The target is a TOBE domain-containing protein from Dermacoccus, possibly a single domain of it.

Target sequence: MAGHSGFIGSPAMNLFEVPIKDGKVLLGTSSIPMPTSANPKANRVTLGIRPEDLAPADEGLKVDVVMVEELGADAYVYGKTQADGEEYQVMARVDGRRPPKKGDTIFFAPKTDHIHLFDVETGERVND

Starting antibody Fv, with VH and VL each numbered sequentially: VH: EVQLVESGGGLVQPGGSLRLSCAASGFPISFSILHWVRQAPGKGLEWVGLINTFFGQTIYDPKFQDRATISADNSKNTAYLQMNSLRAEDTAVYYCAREYALVIAYWGQGTLVTVSS VL: DIQMTQSPSSLSASVGDRVTITCRASRDIDDRLNWYQQKPGKAPKVLIYYTDRLLEGVPSRFSGSGSGTDYTLTISSLQPEDFATYYCLQDEDVPWTFGQGTKVEIK

Predicted starting complex, target first:
Amino acid sequence: MAGHSGFIGSPAMNLFEVPIKDGKVLLGTSSIPMPTSANPKANRVTLGIRPEDLAPADEGLKVDVVMVEELGADAYVYGKTQADGEEYQVMARVDGRRPPKKGDTIFFAPKTDHIHLFDVETGERVND
Amino acid sequence: EVQLVESGGGLVQPGGSLRLSCAASGFPISFSILHWVRQAPGKGLEWVGLINTFFGQTIYDPKFQDRATISADNSKNTAYLQMNSLRAEDTAVYYCAREYALVIAYWGQGTLVTVSS
Amino acid sequence: DIQMTQSPSSLSASVGDRVTITCRASRDIDDRLNWYQQKPGKAPKVLIYYTDRLLEGVPSRFSGSGSGTDYTLTISSLQPEDFATYYCLQDEDVPWTFGQGTKVEIK
């Protein structure tokens, strides 16, 4: 996903093209309220979530773990997931003391006040 | 053991081009983020750009965007930095570095590029 | 681009001294600040990530602190092996930018 003239997310940001319904962004089983400052021009948006803003949960975004990297007290999970019928590669930060292993399936929930939204066509940020 | 070895440095004429290699061992570059960082003699560190083979993207500092290309060859476990239209200010040691757990943590020893007429 | 202003640019200190190095970002970087040590002829080595998290094996005399735009690296009791150049790096937004460095020299 390449922007026209500008920056789209940071190097480690997870990007999902997902639908907007009833003022909420839909990711897996999660419904994320649109920030009041957001002004999307369509019924879809590019949703950006940093690895540290995906938290392990009992439900949400189902991730099949491909690789785990451990650094200090943290571990980073690299995996694959499905969102709105499309496959995505995903990164998430977890506690490094008991990290998941390659081949595990784990669920993540987004920190809803830490999302980034971009216009699907232009790549321009649509939230503050 | 994670190891990165840069090569391809040397003396280059102004206006010329260079292609630096970063041979990786101890990890597959096909699931990695590799950075290029340079350091002019006696000066500080400057980020050039990265390749994220996991997401399939390359990102550059805008000042290099129109003359730099970062690429990878997974079969050789090697990343590359191509730079064109070289100037004297491009004289630097060029490092290849692996991002690990979102931190630029493993560095090669660098390769020196000197741009001089 | 986020500018990182590091100070001082150099300092002279004795073994046992407390050393403080600061970095100021031109805008809020949300704690995404890393500290590197570089010795002559060597590549940089990461000491601290995400403001205050020490890498395994980094001596506890190193500590990081700060928030928003102002960040600090502290060496509580300088040792002979700590004479080096120190860099901060912000990784909030591309381009990732380093401070200009602080050279810590023996007095």
């Amino acid at each position: 996903m390449a922007g026209h003239s500008g920056f789209i997310g940071s190097p480690a940001m997870n990007l999902f093209e997902v639908p907007i319904k009833d003022g909420k962004v839909l990711l897996g089983t999660s419904s994320i309220p649109m920030p009041t400052s957001a002004n999307p021009k369509a019924n879809r948006v590019t949703l950006g979530i940093r690895p540290e803003d995906l938290a392990p949960a009992d439900e949400g975004l189902k991730v099949d773990v491909v690789m785990v990297e451990e650094l200090g007290a943290d571990a980073y999970v690299y995996g694959k997931t499905q969102a709105d019928g499309e496959e995505y590669q995903v990164m998430a930060r977890v506690d490094g003391r008991r990290p998941p292993k390659k081949g595990d399936t784990i669920f993540f929930a987004p920190k809803t006040d830490h999302i980034h939204l971009f216009d699907v066509e232009t790549g321009e940020r649509v939230n503050d | 053991e994670v190891q990165l070895v840069e090569s391809g440095g040397g003396l280059v004429q102004p206006g010329g081009s260079l292609r630096l290699s970063c041979a990786a061992s101890g990890f597959p570059i096909s699931f990695s983020i590799l950075h290029w960082v340079r350091q002019a003699p006696g000066k500080g560190l400057e980020w050039v750009g990265l390749i994220n083979t996991f997401f399939g993207q390359t990102i550059y500092d805008p000042k290099f965007q129109d003359r730099a290309t970062i690429s990878a060859d997974n079969s050789k476990n090697t990343a590359y930095l191509q730079m064109n239209s070289l100037r004297a200010e491009d004289t630097a040691v060029y490092y290849c570095a692996r991002e690990y757990a979102l931190v630029i943590a493993y560095w090669g020893q660098g390769t020196l590029v000197t741009v001089s007429s | 681009d986020i500018q990182m202003t590091q100070s001082p640019s150099s300092l002279s200190a004795s073994v046992g001294d407390r050393v403080t190095i600061t970095c100021r970002a031109s805008r809020d970087i949300d704690d995404r600040l890393n500290w590197y040590q570089q010795k002559p002829g060597k590549a940089p080595k990461v000491l601290i990530y995400y403001t205050d998290r020490l890498l395994e094996g980094v001596p506890s005399r190193f500590s990081g602190s700060g928030s928003g735009t102002d960040y600090t690296l502290t060496i509580s009791s300088l040792q002979p092996e700590d004479f080096a150049t120190y860099y901060c790096l912000q990784d909030e937004d591309v381009p990732w930018t380093f401070g200009q460095g602080t050279k810590v020299e023996i007095k």

All structures, and whether each swap helped, hurt or preserved binding, were computed rather than measured.

## Round 1: VH Y100R

VH Y100, in CDR-H3, lay against target E69 and E70 and hydrogen-bonded to the E70 backbone. Y100R had a neutral influence on predicted binding, so the starting design remained the parent, the base for further swaps.

Arginine kept the hydrogen bond and touched target E69 and L71. It formed no salt bridge with either glutamate, which may explain why its charge brought no advantage.

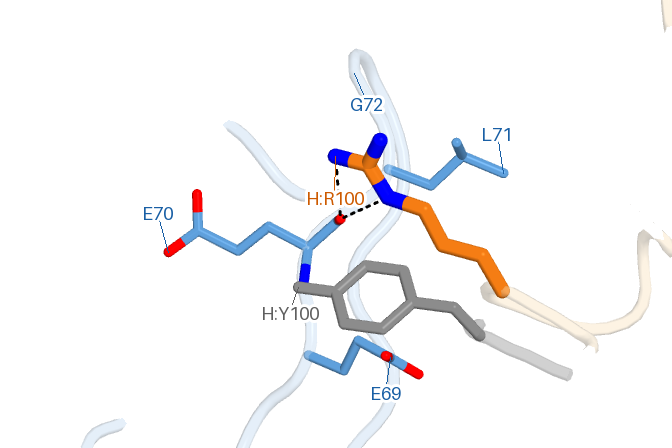
VH Y100R near target E69, E70 and L71, with the old side chain gray, the new one orange and target residues blue. Here and below, any dashes link polar atoms that lie close in one sampled model; the text follows the consensus of the predictions, so the two can differ.

## Round 2: VL D30Y/E92D

VL D30, in CDR-L1, had no steady contact, while VL E92, in CDR-L3, held target R50 by a salt bridge and a backbone hydrogen bond. In the model, D30Y/E92D rendered the binder stickier toward the target, and both swaps entered the parent.

The pose shifted. VL Y30 rested against target R50 and H116, and the shorter D92 kept the salt bridge without the hydrogen bond. Aromatic rings pack well against arginine and histidine, but this round could not apportion the credit.

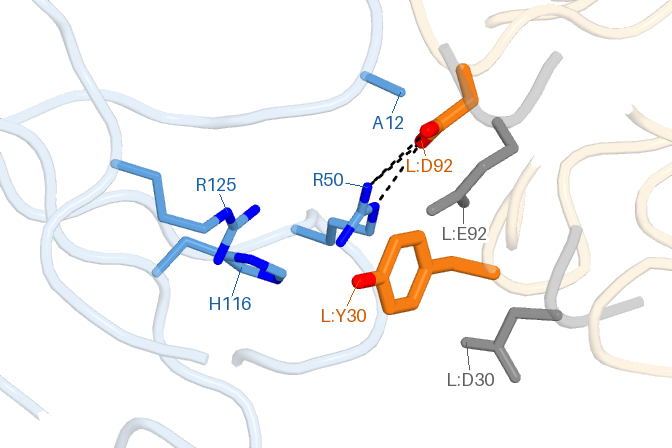
VL D30Y/E92D near target A12, R50, H116 and R125.

## Round 3: VH F54I/VL V94D

VH F54, in CDR-H2, contacted target M67, and VL V94, in CDR-L3, grazed target P11. When F54I/V94D was examined, predicted binding was essentially unaffected, and the parent stood.

VH I54 still met M67, VL D94 found no steady partner, and VH F31 gained contact with target V66 and M67. Both swaps may have been neutral, or their effects may have cancelled.

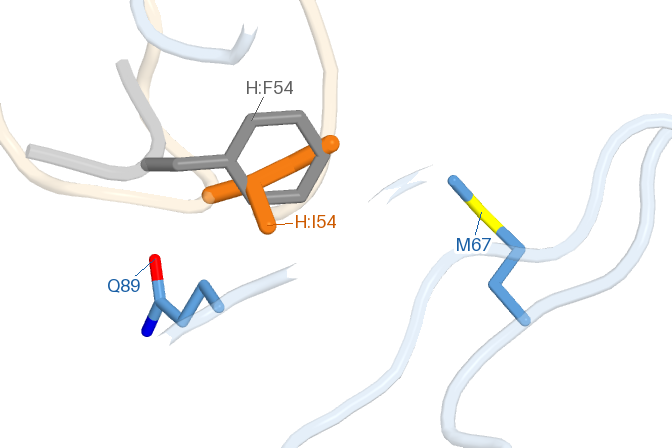
VH F54I near target M67 and Q89.

## Round 4: VH F54H/V103P

VH F54 lay against target M67, and VH V103, in CDR-H3, against target L71. With F54H/V103P swapped in, the design ended up a far weaker predicted binder and was dropped.

No reliable pose emerged, so new contacts could not be read. Histidine is more polar than phenylalanine and proline constrains a loop's backbone, so either could have contributed.

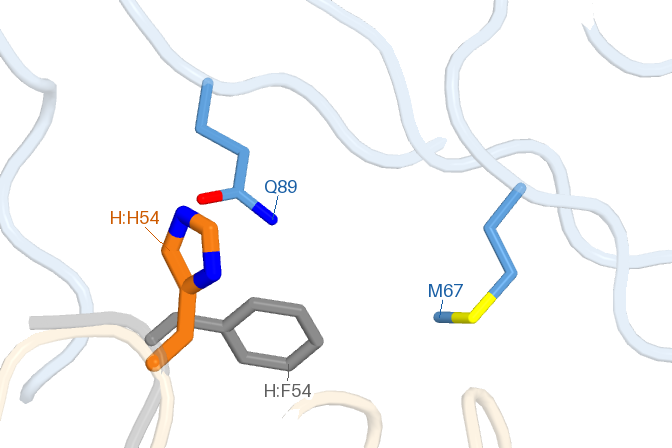
VH F54H laid onto the parent's pose, near target M67 and Q89.

## Round 5: VL D91S

VL D91, in CDR-L3, only brushed target P11 and A12. Once the binder took on D91S, its predicted engagement was impaired, so aspartate stayed.

Serine grazed target R50 in a shifted pose. New VH contacts formed around target P11 and A12, but CDR-H3 lost its hydrogen bonds to target E69 and E70. D91 may therefore have helped position the loops despite making little contact itself.

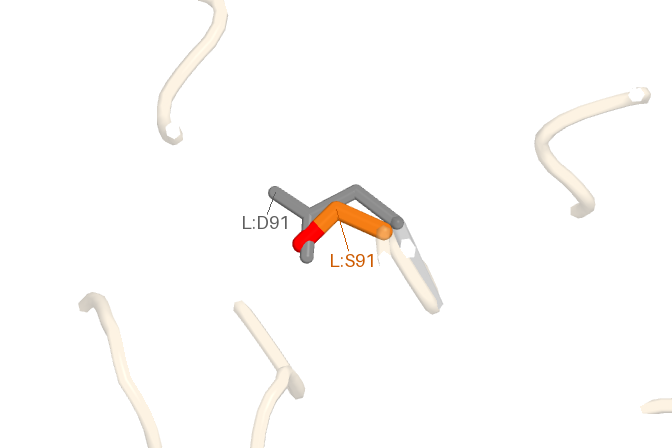
VL D91S, with the parent laid onto the new pose and no target residue close enough to draw.

## Round 6: VH L102R

VH L102, in CDR-H3, sat against target P51 and Y76. L102R within the binding region favored predicted binding and joined the parent.

The pose shifted, and arginine reached target A12, Y76 and M91, while VL R32 gained a hydrogen bond to Y76. No salt bridge appeared for R102, so the benefit plausibly came from its reach, with a long hydrocarbon stem for packing and a polar tip.

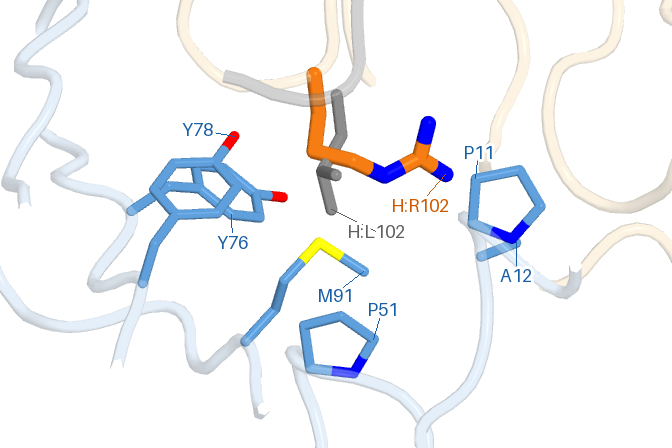
VH L102R near target A12, P51, Y76 and M91.

## Round 7: VL D91I/D92N

VL D91 now brushed target A12, and VL D92 formed a salt bridge with target R50. In the model, D91I/D92N rendered the binder far less sticky, and the parent was retained.

The pose moved, VL I91 had no steady contact, and N92 offered R50 only a backbone hydrogen bond. VL Y30 also lost R50. Removing two negative charges near this arginine probably hurt, though neither swap was tested alone.

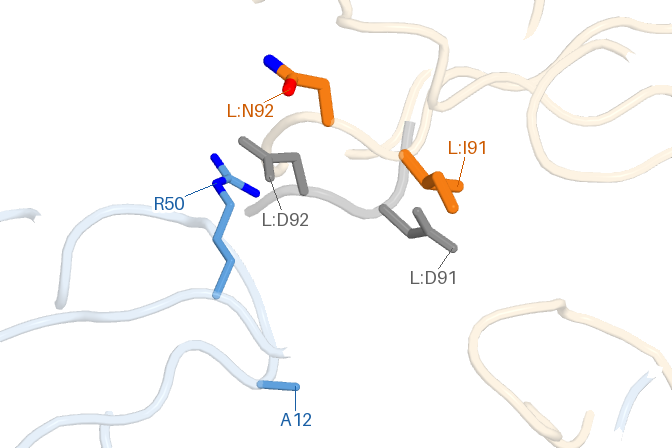
VL D91I/D92N near target A12 and R50.

## Round 8: VH Y100T

VH Y100 still touched target E69 and E70 and bonded to the E70 backbone. Here Y100T was examined. Predicted binding was greatly diminished, and tyrosine stayed.

Threonine touched target E69 and L71 but lacked the hydrogen bond, and in the shifted pose VH A101 lost its hold on E69. Since arginine had been tolerated, the position seemed to need a long side chain able to donate a hydrogen bond.

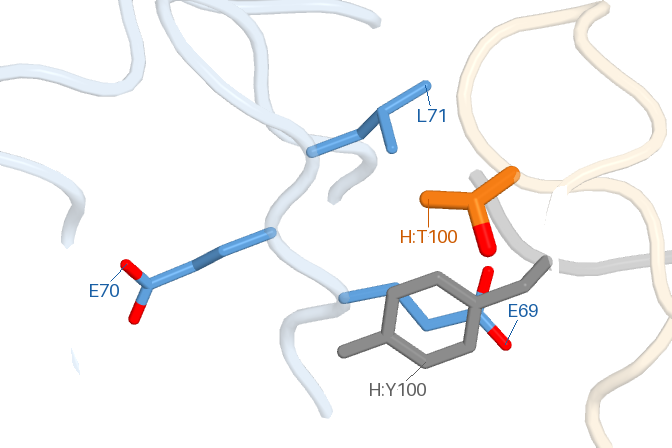
VH Y100T near target E69, E70 and L71.

## Round 9: VL Y49N

VL Y49, a framework residue, leaned on target L71 and hydrogen-bonded to its backbone and to target D74. Swapping in Y49N left a weaker predicted binder, which was set aside.

Asparagine made neither bond and scarcely reached L71, and VL R32 lost its bond to target Y76. The smaller side chain probably could not span the gap that tyrosine had filled.

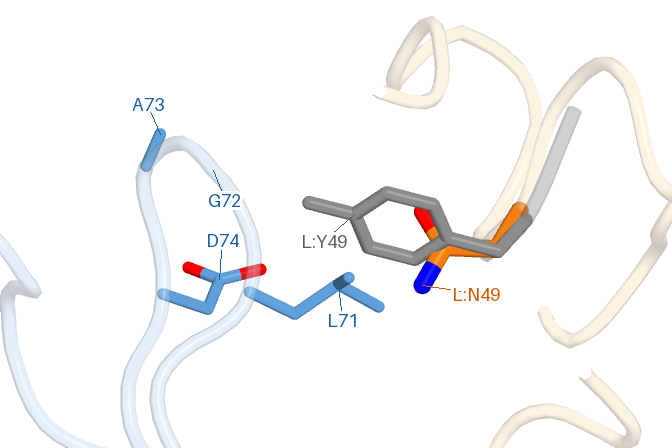
VL Y49N near target L71, G72 and D74.

## Round 10: VL Y49H/D92Q

VL Y49 engaged target L71 and D74, while VL D92 paired with target R50. When the binder took on Y49H/D92Q, its predicted engagement was severely impaired, and neither swap was kept.

In a shifted pose, histidine retained contact with L71 but neither hydrogen bond, and glutamine only skimmed target S10 and R50. These losses apparently outweighed a new salt bridge between VH R98 and target E69.

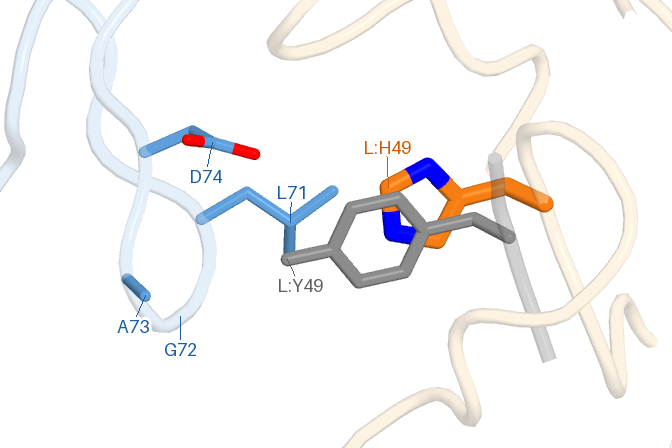
VL Y49H near target L71, G72 and D74.

## Round 11: VH G56D

VH G56, in CDR-H2, made no lasting contact with the target. G56D had a neutral influence on computed binding, and the parent kept glycine.

Aspartate found no partner either, although VL Y49 gained contact with target G72. Position 56 probably lay too far out for its charge to matter.

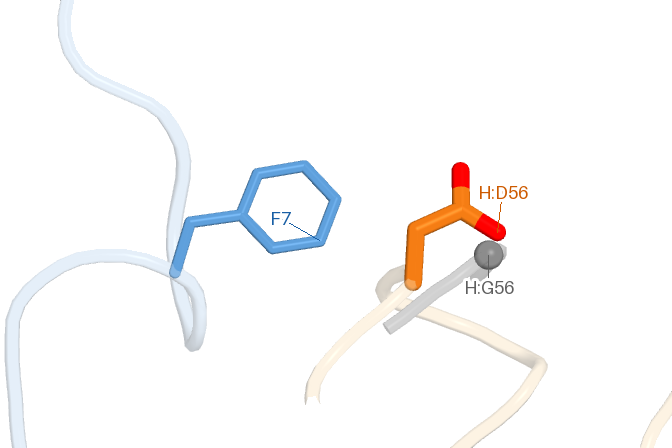
VH G56D near target F7.

## Round 12: VL D92E

VL D92 was salt-bridged to target R50, and D92E restored the starting residue. In the model, this rendered the binder far less sticky, so aspartate stayed.

Glutamate kept the salt bridge, while VH R102 lost contact with target A12. These small changes did not readily explain so large a drop. Still, the isolated swap suggested that length mattered as well as charge in this parent.

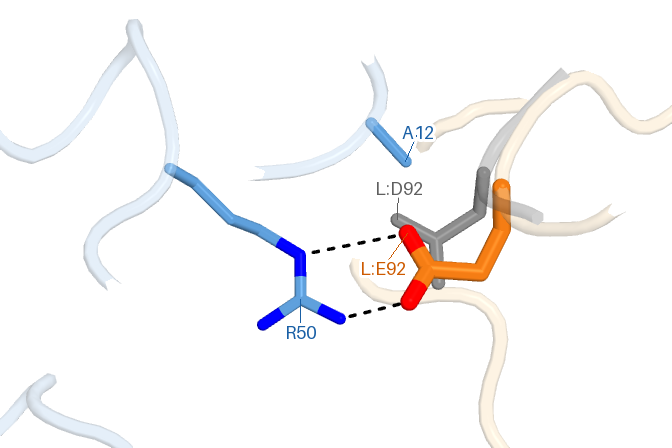
VL D92E near target A12 and R50.

## Round 13: VH A101D

VH A101, in CDR-H3, nestled against target E69 and L71, with its backbone hydrogen-bonded to E69. When A101D was examined, predicted binding was sharply diminished, and the swap was discarded.

The variant could not be placed on the target with confidence. A larger, negative side chain probably met both crowding and repulsion beside E69.

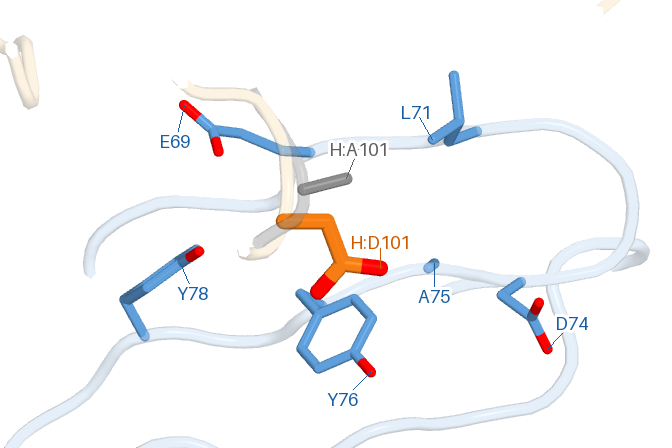
VH A101D laid onto the parent's pose, near target E69, L71, D74 and Y76.

## Round 14: VH F54I

VH F54 by now touched target V66, M67 and Y78. With F54I swapped in alone, the design ended up a stronger predicted binder and became the parent.

Isoleucine kept M67 and Y78. VH I33 gained contact with Y78 and the VH F55 backbone bonded to target Q89, though VL Y49 lost its bond to the target L71 backbone. The smaller hydrophobe may have let its neighbors settle closer. In round 3, VL V94D may have masked this benefit, or the benefit may have required the pose that came with VH R102.

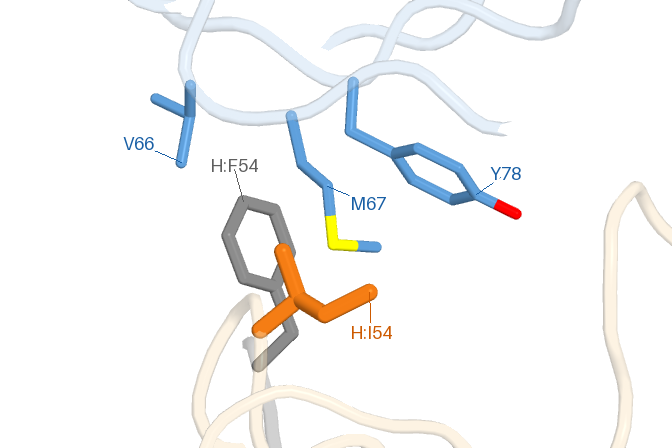
VH F54I near target V66, M67 and Y78.

## What the predictions favored

The best design carried VH F54I/L102R and VL D30Y/E92D. It was predicted to bind far better than the start, with a confidently modelled interface.

Final sequence: VH: EVQLVESGGGLVQPGGSLRLSCAASGFPISFSILHWVRQAPGKGLEWVGLINTIFGQTIYDPKFQDRATISADNSKNTAYLQMNSLRAEDTAVYYCAREYARVIAYWGQGTLVTVSS VL: DIQMTQSPSSLSASVGDRVTITCRASRDIYDRLNWYQQKPGKAPKVLIYYTDRLLEGVPSRFSGSGSGTDYTLTISSLQPEDFATYYCLQDDDVPWTFGQGTKVEIK

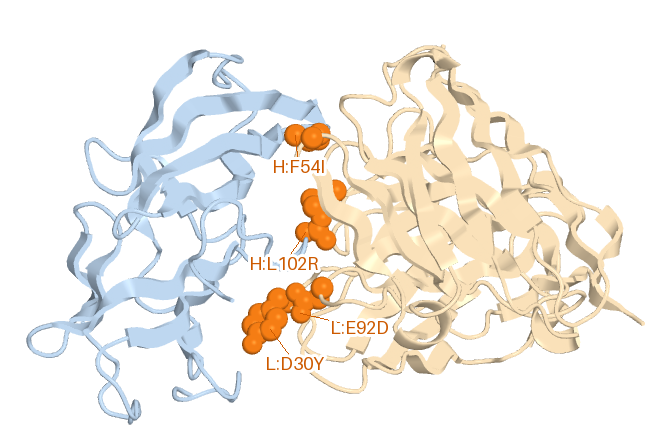
The final complex, with the target pale blue, the binder pale orange and side chains that differ from the start as orange spheres.

In CDR-H3, the predictions favored a long hydrogen-bond donor at VH 100 and a small residue at VH 101, together holding target E69 to L71. Arginine was preferred to leucine at VH 102, where it finally touched target A12, Y76 and M91 and bonded to the P11 backbone. A compact hydrophobe at VH 54 suited target M67 and Y78.

On VL, they favored tyrosine at 49 against target L71 and aspartate at 92 against target R50. VL Y30 also covered R50, though its contribution was never isolated.

The changes to avoid were a short side chain at VH 100, an acid at VH 101, a smaller residue at VL 49, and loss of either aspartate at VL 91 and 92, even to glutamate at 92. VH F54H/V103P was disfavored as a pair.